# Reading a nanobody interface, one substitution at a time

The target is a ParB/Sulfiredoxin domain-containing protein from the Microgenomates group, possibly a single domain of it.

Target sequence: MIQELPPIIQQVGFDFPFDFENDPKKIWLIELPVFKIPIGRLTWHLETPFWSSENGYYDLSPKQLLESPELSPYHYQKTITANLDYPIDYVFYKGRDKIIDGLHRLTKANILGMEKVLVREVPLKTLLRVIGSL

Starting nanobody, numbered sequentially along the chain: QVQLVESGGGLVQAGGSLRLSCAASGYTQDVLAYGWFRQAPGKEREGVAAMDLKRGTPLYADSVKGRFTISRDKGKNTVYLQMDSLKPEDTATYYCAAIFPGSPNFGYTQWGQGTQVTVSS

Folding the sequences together gives this model.
Amino acid sequence: MIQELPPIIQQVGFDFPFDFENDPKKIWLIELPVFKIPIGRLTWHLETPFWSSENGYYDLSPKQLLESPELSPYHYQKTITANLDYPIDYVFYKGRDKIIDGLHRLTKANILGMEKVLVREVPLKTLLRVIGSL
Amino acid sequence: QVQLVESGGGLVQAGGSLRLSCAASGYTQDVLAYGWFRQAPGKEREGVAAMDLKRGTPLYADSVKGRFTISRDKGKNTVYLQMDSLKPEDTATYYCAAIFPGSPNFGYTQWGQGTQVTVSS
């Protein structure tokens, strides 16, 4: 049974069942164009608690992690070792570009001051079909 | 309210080295990260190295990894960029910048005036 996302995540437009741990892997197998976009289209994610601390649940934003890395050594290590050659997957939904995979890459790119990031746009219909909502 | 002043730029031959300094003054207690950026004429500004201040982990752009080293002297509120094995394509104005907790979109909002680095063939 698919669990609903927390209200704070739904409020930013993830208002359908989505498993951030497993659903991105289903998208990796799809052939999609790779291109660059301005990082500013995605940086709103850096202030939203898409991550969990070791004893929390959707309680840790990338900004909070940089302010207090001890809250998640796991997410900190994944951020500093992220490989920026891999594109960030996003969907345009309800007026915003929403990351479905690559938040560690975005966070690293932002700290490095990159103005553009490598992405793939996942069409909404494709996303919903892959995660079983169609 | 941080003032950032770069120094140490100059003319150097390919294969040479330079060390850039960024002196930070004012309200430095809350800085989350320092970054070094460069901009050549007619090109976009690009980040080359960054250091978060909680853990001190250095991060590098691929174009400079292995050749440039970012470091910090806490006692002098100074961030350095050691540039080794310099190439003509490293020619640019180099800027120091800082991230604060209150920065919109968690971005670099405090910038120095820049220092020129010119690498001749």

Every structure and outcome here is a computational prediction, and none has been confirmed by experiment.

## The CDR loops and their footing on the target

Q: What does A33→V, in the binder's CDR1, do to the starting design?

A: Predicted affinity increases sharply, and this variant becomes the working design. A33 has no consistent contact with the target, whereas valine just reaches target I111. Its two extra methyl groups may fill space beside that hydrophobic side chain or steady the binder's loops, but so light a contact does not fully explain the gain.

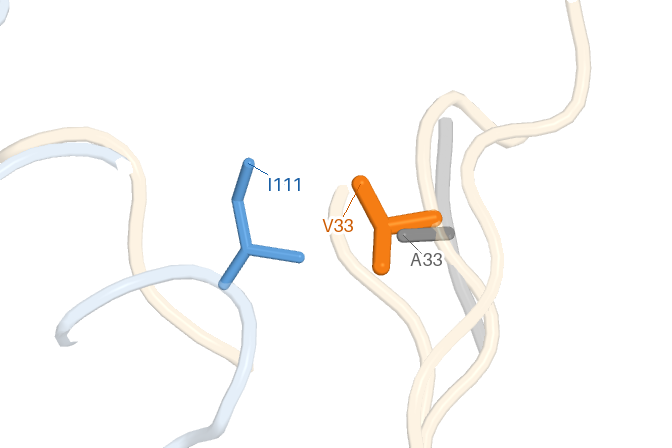
A33→V beside target I111, with the old side chain in gray, the new one in orange and target residues in blue. Here and below, any dashes link polar atoms that lie close in one sampled model; some don't hold up in repeat predictions, and the text doesn't count them.

Q: With V33 in place, how does S103→K in CDR3 fare?

A: Computed binding goes down. The serine grazes target E47, and the lysine grazes both E47 and K63 without forming a salt bridge. Binder N105 also loses a backbone hydrogen bond to E47. The new positive charge may sit poorly near target K63 and nudge the loop aside.

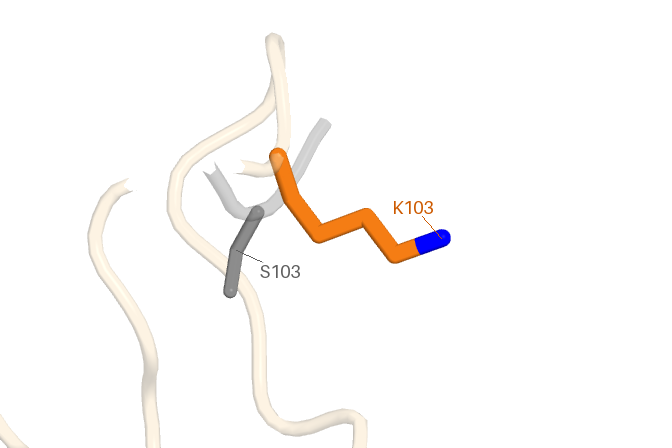
Close-up of S103→K, with no target residue near enough to be drawn.

Q: What follows from A50→G in CDR2?

A: Predicted affinity decreases steeply. A50 rests its methyl group against target I111, and with glycine the model cannot place the binder reliably. Glycine removes that hydrophobic contact and loosens the backbone, either of which could account for the loss.

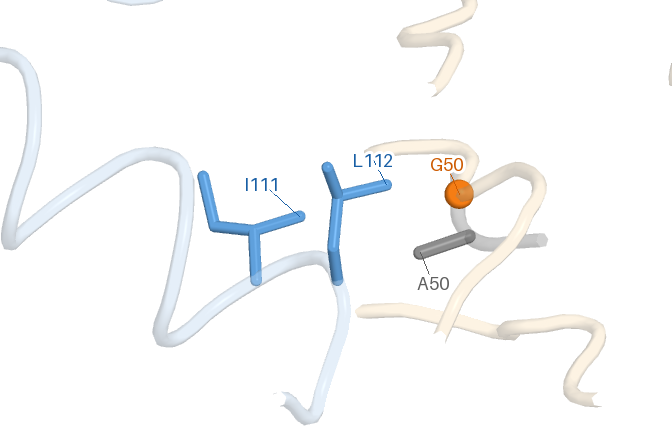
A50→G, shown with target I111 and L112.

Q: How does the interface respond to F106→Y in CDR3?

A: Computed binding goes down a long way. F106 lies against target L46, K63 and L66, while its backbone hydrogen-bonds to E47 and N110. Tyrosine loses the L46 and E47 contacts, and binder D52 stops packing against target L66 and Y76. Binder E44 also comes near the like-charged target E115. The added hydroxyl probably fits badly in this largely nonpolar site, shifting the binder.

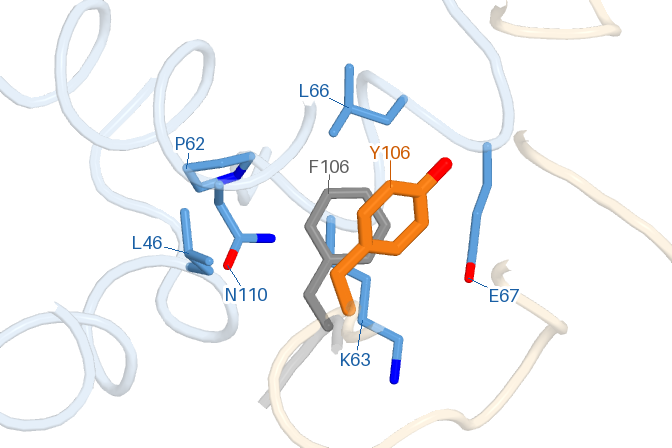
F106→Y among target L46, P62, K63, L66, E67 and N110.

Q: What is the effect of R55→Y in CDR2?

A: Predicted affinity is essentially unchanged, so R55 stays. Both side chains lean on target P69 and Y76, and tyrosine adds a hydrogen bond to the backbone of E70. That bond brings no net benefit, perhaps because it only replaces bonds to water.

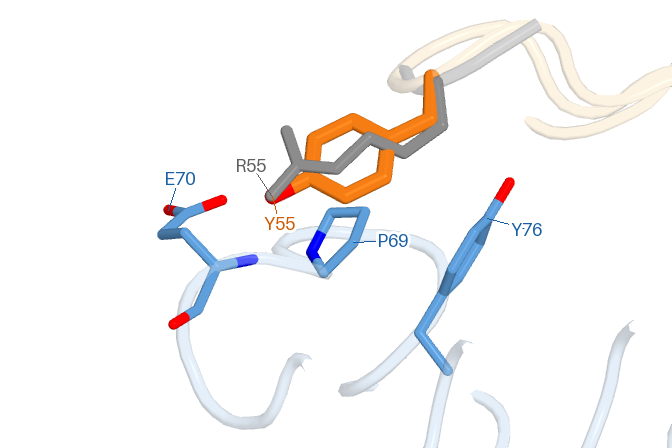
R55→Y next to target P69, E70 and Y76.

Q: Where does L32→A in CDR1 leave the design?

A: Computed binding goes down. Leucine packs against target E67, which alanine is too short to reach consistently. Binder T57 gains a backbone hydrogen bond to target Y76, evidently too little to compensate. Even a charged residue such as glutamate has a hydrocarbon stretch that can be worth covering.

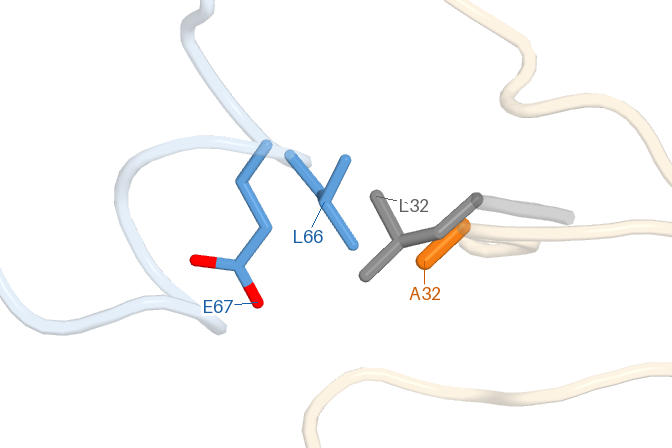
L32→A, with target L66 and E67.

Q: And T57→F, in CDR2?

A: There is no real change in predicted affinity, and T57 is kept. Threonine hydrogen-bonds to target Y76 and rests on I80, while phenylalanine retains only the I80 contact. Either the hydrogen bond contributes little or the larger nonpolar surface makes up for it.

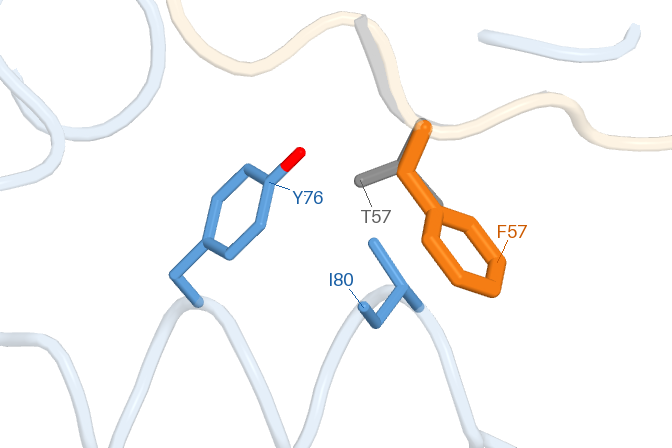
T57→F alongside target Y76 and I80.

## CDR3 near target E47 and I111

Q: What happens with the binder substitution N105→G?

A: Computed binding holds level, and the working design keeps N105. The asparagine's link to the target is a backbone hydrogen bond to E47. Glycine trades it for glancing contacts with target T43, L46, E47 and N110, which suggests that neither this bond nor the asparagine side chain is essential.

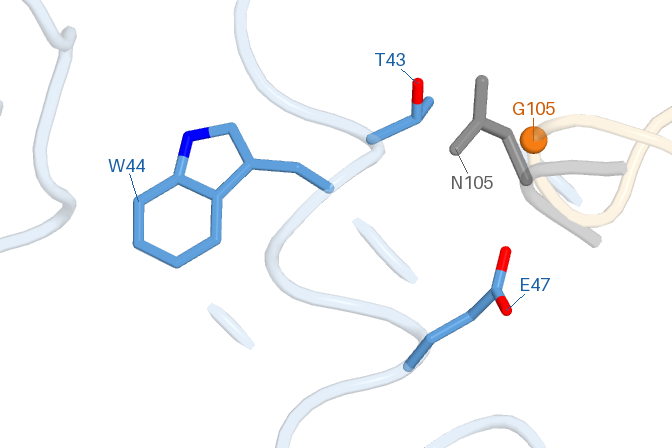
N105→G near target T43, W44 and E47.

Q: How does N105→I compare at the same position?

A: Predicted affinity decreases. Isoleucine only brushes target E47 and lacks the backbone hydrogen bond, though binder S103 gains one to target K63. Since glycine gives up the same bond at no cost, shape is the likelier cause. Asparagine and glycine both adopt turn geometries that are difficult for a β-branched residue like isoleucine.

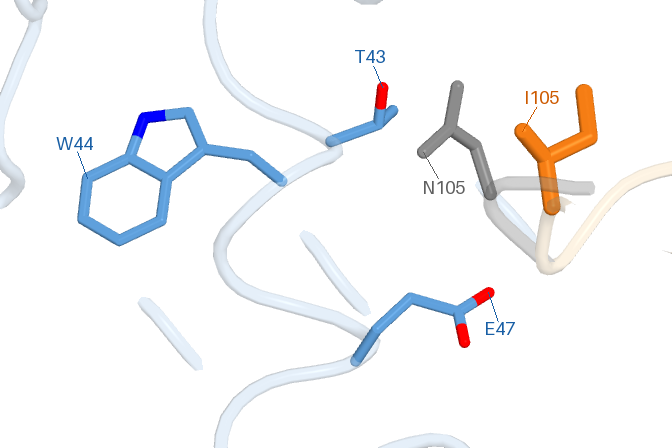
N105→I near target T43, W44 and E47.

Q: Further along CDR3, what comes of Y108→E?

A: The result is a large decrease in predicted affinity. Y108 both covers the side chain of target I111 and hydrogen-bonds to its backbone. With glutamate, no dependable arrangement of the complex emerges. It probably fails on two counts, removing the ring and bringing a charge up to a hydrophobic surface.

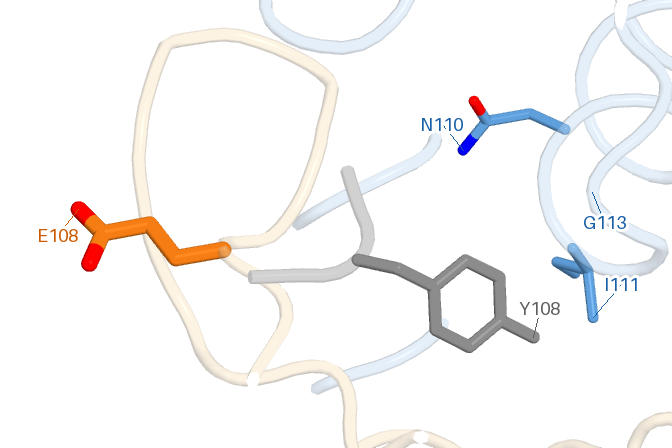
Y108→E laid onto the earlier design's pose, with target N110, I111 and G113.

## The binder's surfaces facing target P69 and L66

Q: Back in CDR2, what does R55→K do?

A: Computed binding stays about where it is, so the substitution is not adopted. Lysine lies along target P69 and Y76 as arginine does. Both offer a long hydrocarbon stem with a positive tip, and arginine's particular head group appears dispensable.

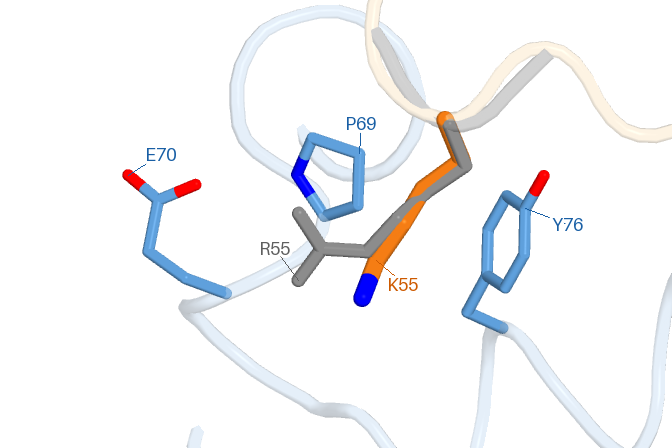
R55→K beside target P69, E70 and Y76.

Q: What about R55→L, which removes the charge?

A: Predicted affinity is much the same, and the working design is unaltered. Leucine preserves the contacts with target P69 and Y76. Taken with tyrosine and lysine, this suggests that the position supplies nonpolar contact and needs no positive charge.

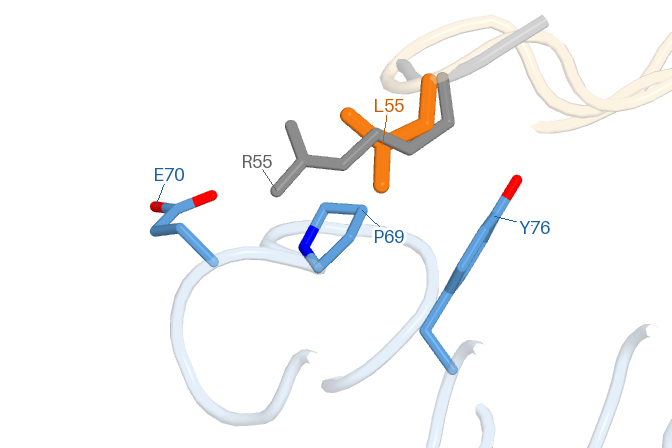
R55→L with target P69, E70 and Y76.

Q: In CDR3, how does F106→N turn out?

A: Computed binding goes down heavily. Asparagine still meets target K63, L66 and N110 but loses L46 and the backbone bond to E47. The binder's D52 leaves target L66, its K54 leaves E67, and its P101 no longer hydrogen-bonds to K63.

New contacts appear, with binder V33 against target L66, a salt bridge from binder E44 to target K116, and a backbone bond from binder N105 to target N110. They do not offset the loss, probably because a small polar side chain cannot fill the ring's nonpolar site.

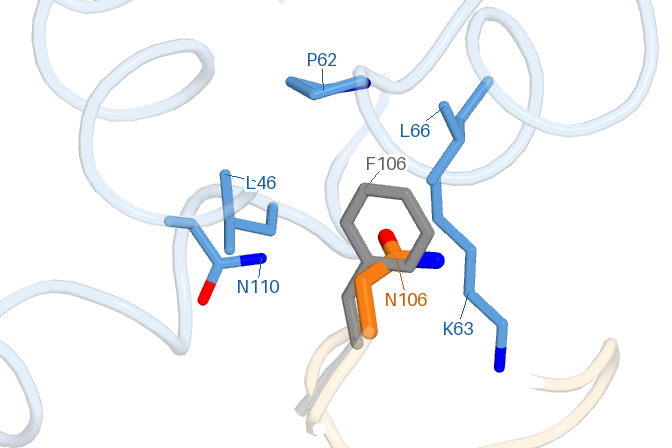
F106→N amid target L46, P62, K63, L66 and N110.

Q: What is the outcome of R55→E in CDR2?

A: Predicted affinity decreases dramatically. Where arginine sits on target P69 and Y76, glutamate leaves the model unsure how the proteins meet. Neutral residues are tolerated here, so losing the positive charge is an unlikely explanation. Repulsion from the nearby target E70 is more plausible, along with a poorer nonpolar surface.

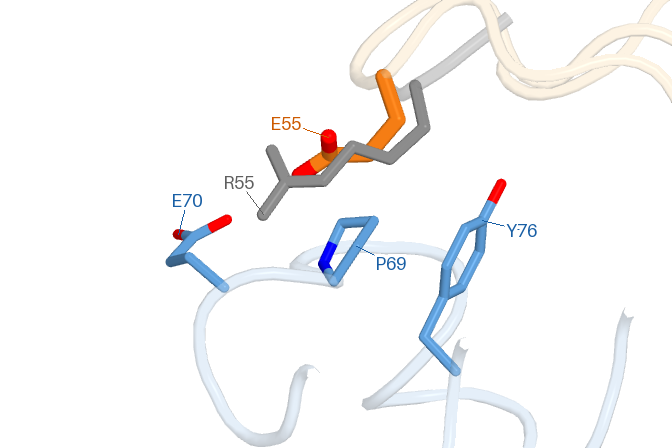
R55→E near target P69, E70 and Y76.

Q: How does the design fare with F106→K in CDR3?

A: Computed binding goes down drastically. The phenylalanine's seat on target L46, K63 and L66 gives way to a complex with no trustworthy pose. Lysine would bring a positive charge among two leucines and another lysine. Like the tyrosine and asparagine variants, this points to a site that prefers a fully nonpolar side chain.

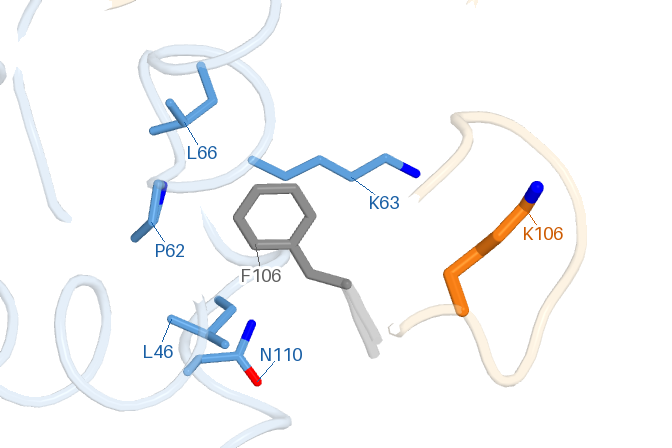
F106→K placed on the earlier design's pose, with target L46, P62, K63, L66 and N110.

## CDR2 across target E67, Y76 and I111

Q: What does the binder substitution A50→F bring?

A: A large decrease in predicted affinity follows. Alanine fits against target I111, but with phenylalanine the binder finds no convincing placement. The ring is probably too bulky for the space. Because glycine also does badly, position 50 seems to need a side chain, but a small one.

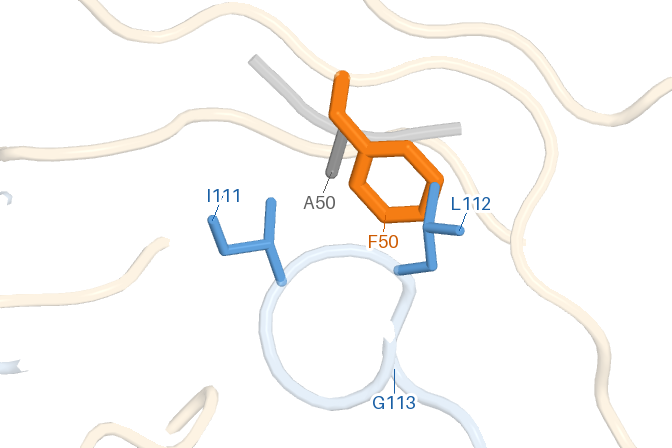
A50→F with target I111, L112 and G113.

Q: How does K54→Y affect the design?

A: Computed binding goes down. Lysine lies against target E67 and P69, whereas tyrosine keeps P69 and exchanges E67 for Y76. Binder R55 loses target P69, binder D52 loses target L66, and the backbone bond from binder P101 to target K63 disappears. The ring may displace its neighbours, and lysine's charge may better suit the acidic E67, although no salt bridge is seen.

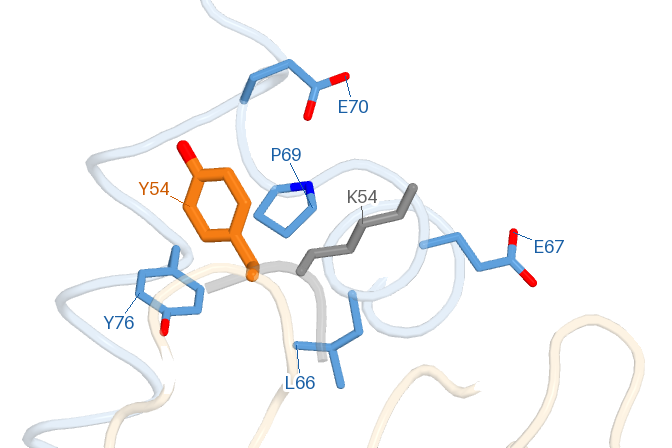
K54→Y among target L66, E67, P69, E70 and Y76.

Q: What results from D52→L in the same loop?

A: Predicted affinity increases, and L52 joins V33 in the working design. Aspartate packs against target L66 and Y76 and hydrogen-bonds to Y76. Leucine gives up that bond and L66, but keeps its Y76 packing and reaches I111. Binder P101 also settles against target E67.

The gain comes even though binder N105 and F106 lose their backbone bonds to target E47, and binder E44 approaches the like-charged target E115. A likely reason is that burying a charge among hydrophobic residues costs more than one hydrogen bond repays, and leucine, of similar shape, avoids that cost.

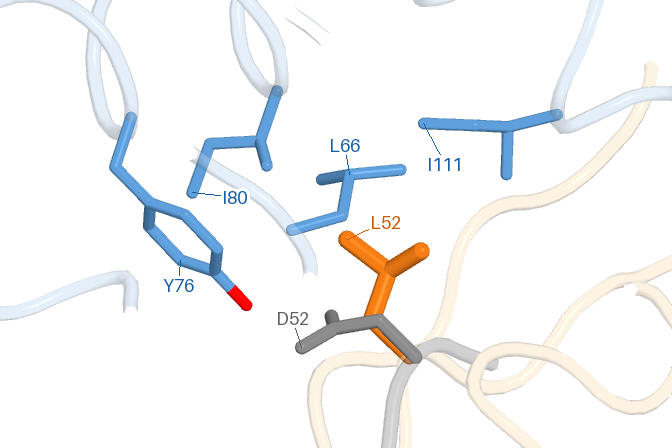
D52→L surrounded by target L66, Y76, I80 and I111.

## What this target wants from a binder

The best design overall carries A33→V and D52→L. Its predicted affinity is far above that of the starting nanobody, and its interface is modelled with confidence.

Final sequence: QVQLVESGGGLVQAGGSLRLSCAASGYTQDVLVYGWFRQAPGKEREGVAAMLLKRGTPLYADSVKGRFTISRDKGKNTVYLQMDSLKPEDTATYYCAAIFPGSPNFGYTQWGQGTQVTVSS

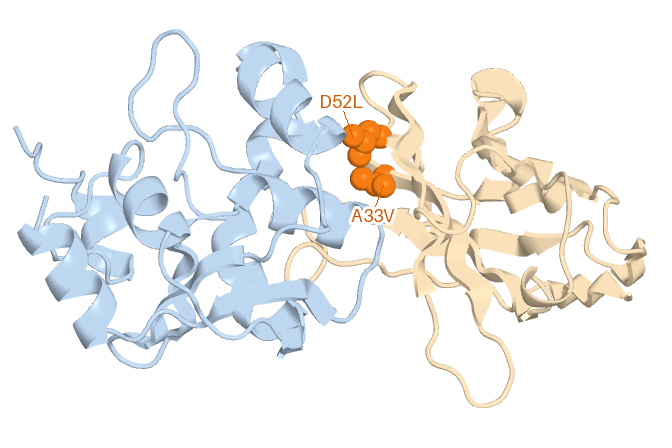
The whole final complex, with the target in pale blue, the binder in pale orange and the side chains that differ from the start as orange spheres.

The predictions favor closely fitted hydrophobic side chains around target I111. In the binder, that means valine at 33, a small alanine at 50, leucine at 52 and tyrosine at 108, which also hydrogen-bonds to the target backbone. Binder L59 packs here too, though it is untested. At a second site, formed by target L46, K63 and L66, they favor phenylalanine at binder position 106 over every replacement tried.

Beside target E67, the binder's L32 and K54 are preferred to alanine and tyrosine respectively. Other binder positions are more forgiving: 55 accepts arginine, lysine, leucine or tyrosine, 57 accepts threonine or phenylalanine, and 105 accepts asparagine or glycine.

The computed results argue against acidic residues at binder positions 52, 55 and 108, polar or charged groups at 106, lysine at 103, isoleucine at 105, and either glycine or a bulky ring at 50. Throughout, well-matched nonpolar contact appears to matter more than an extra hydrogen bond.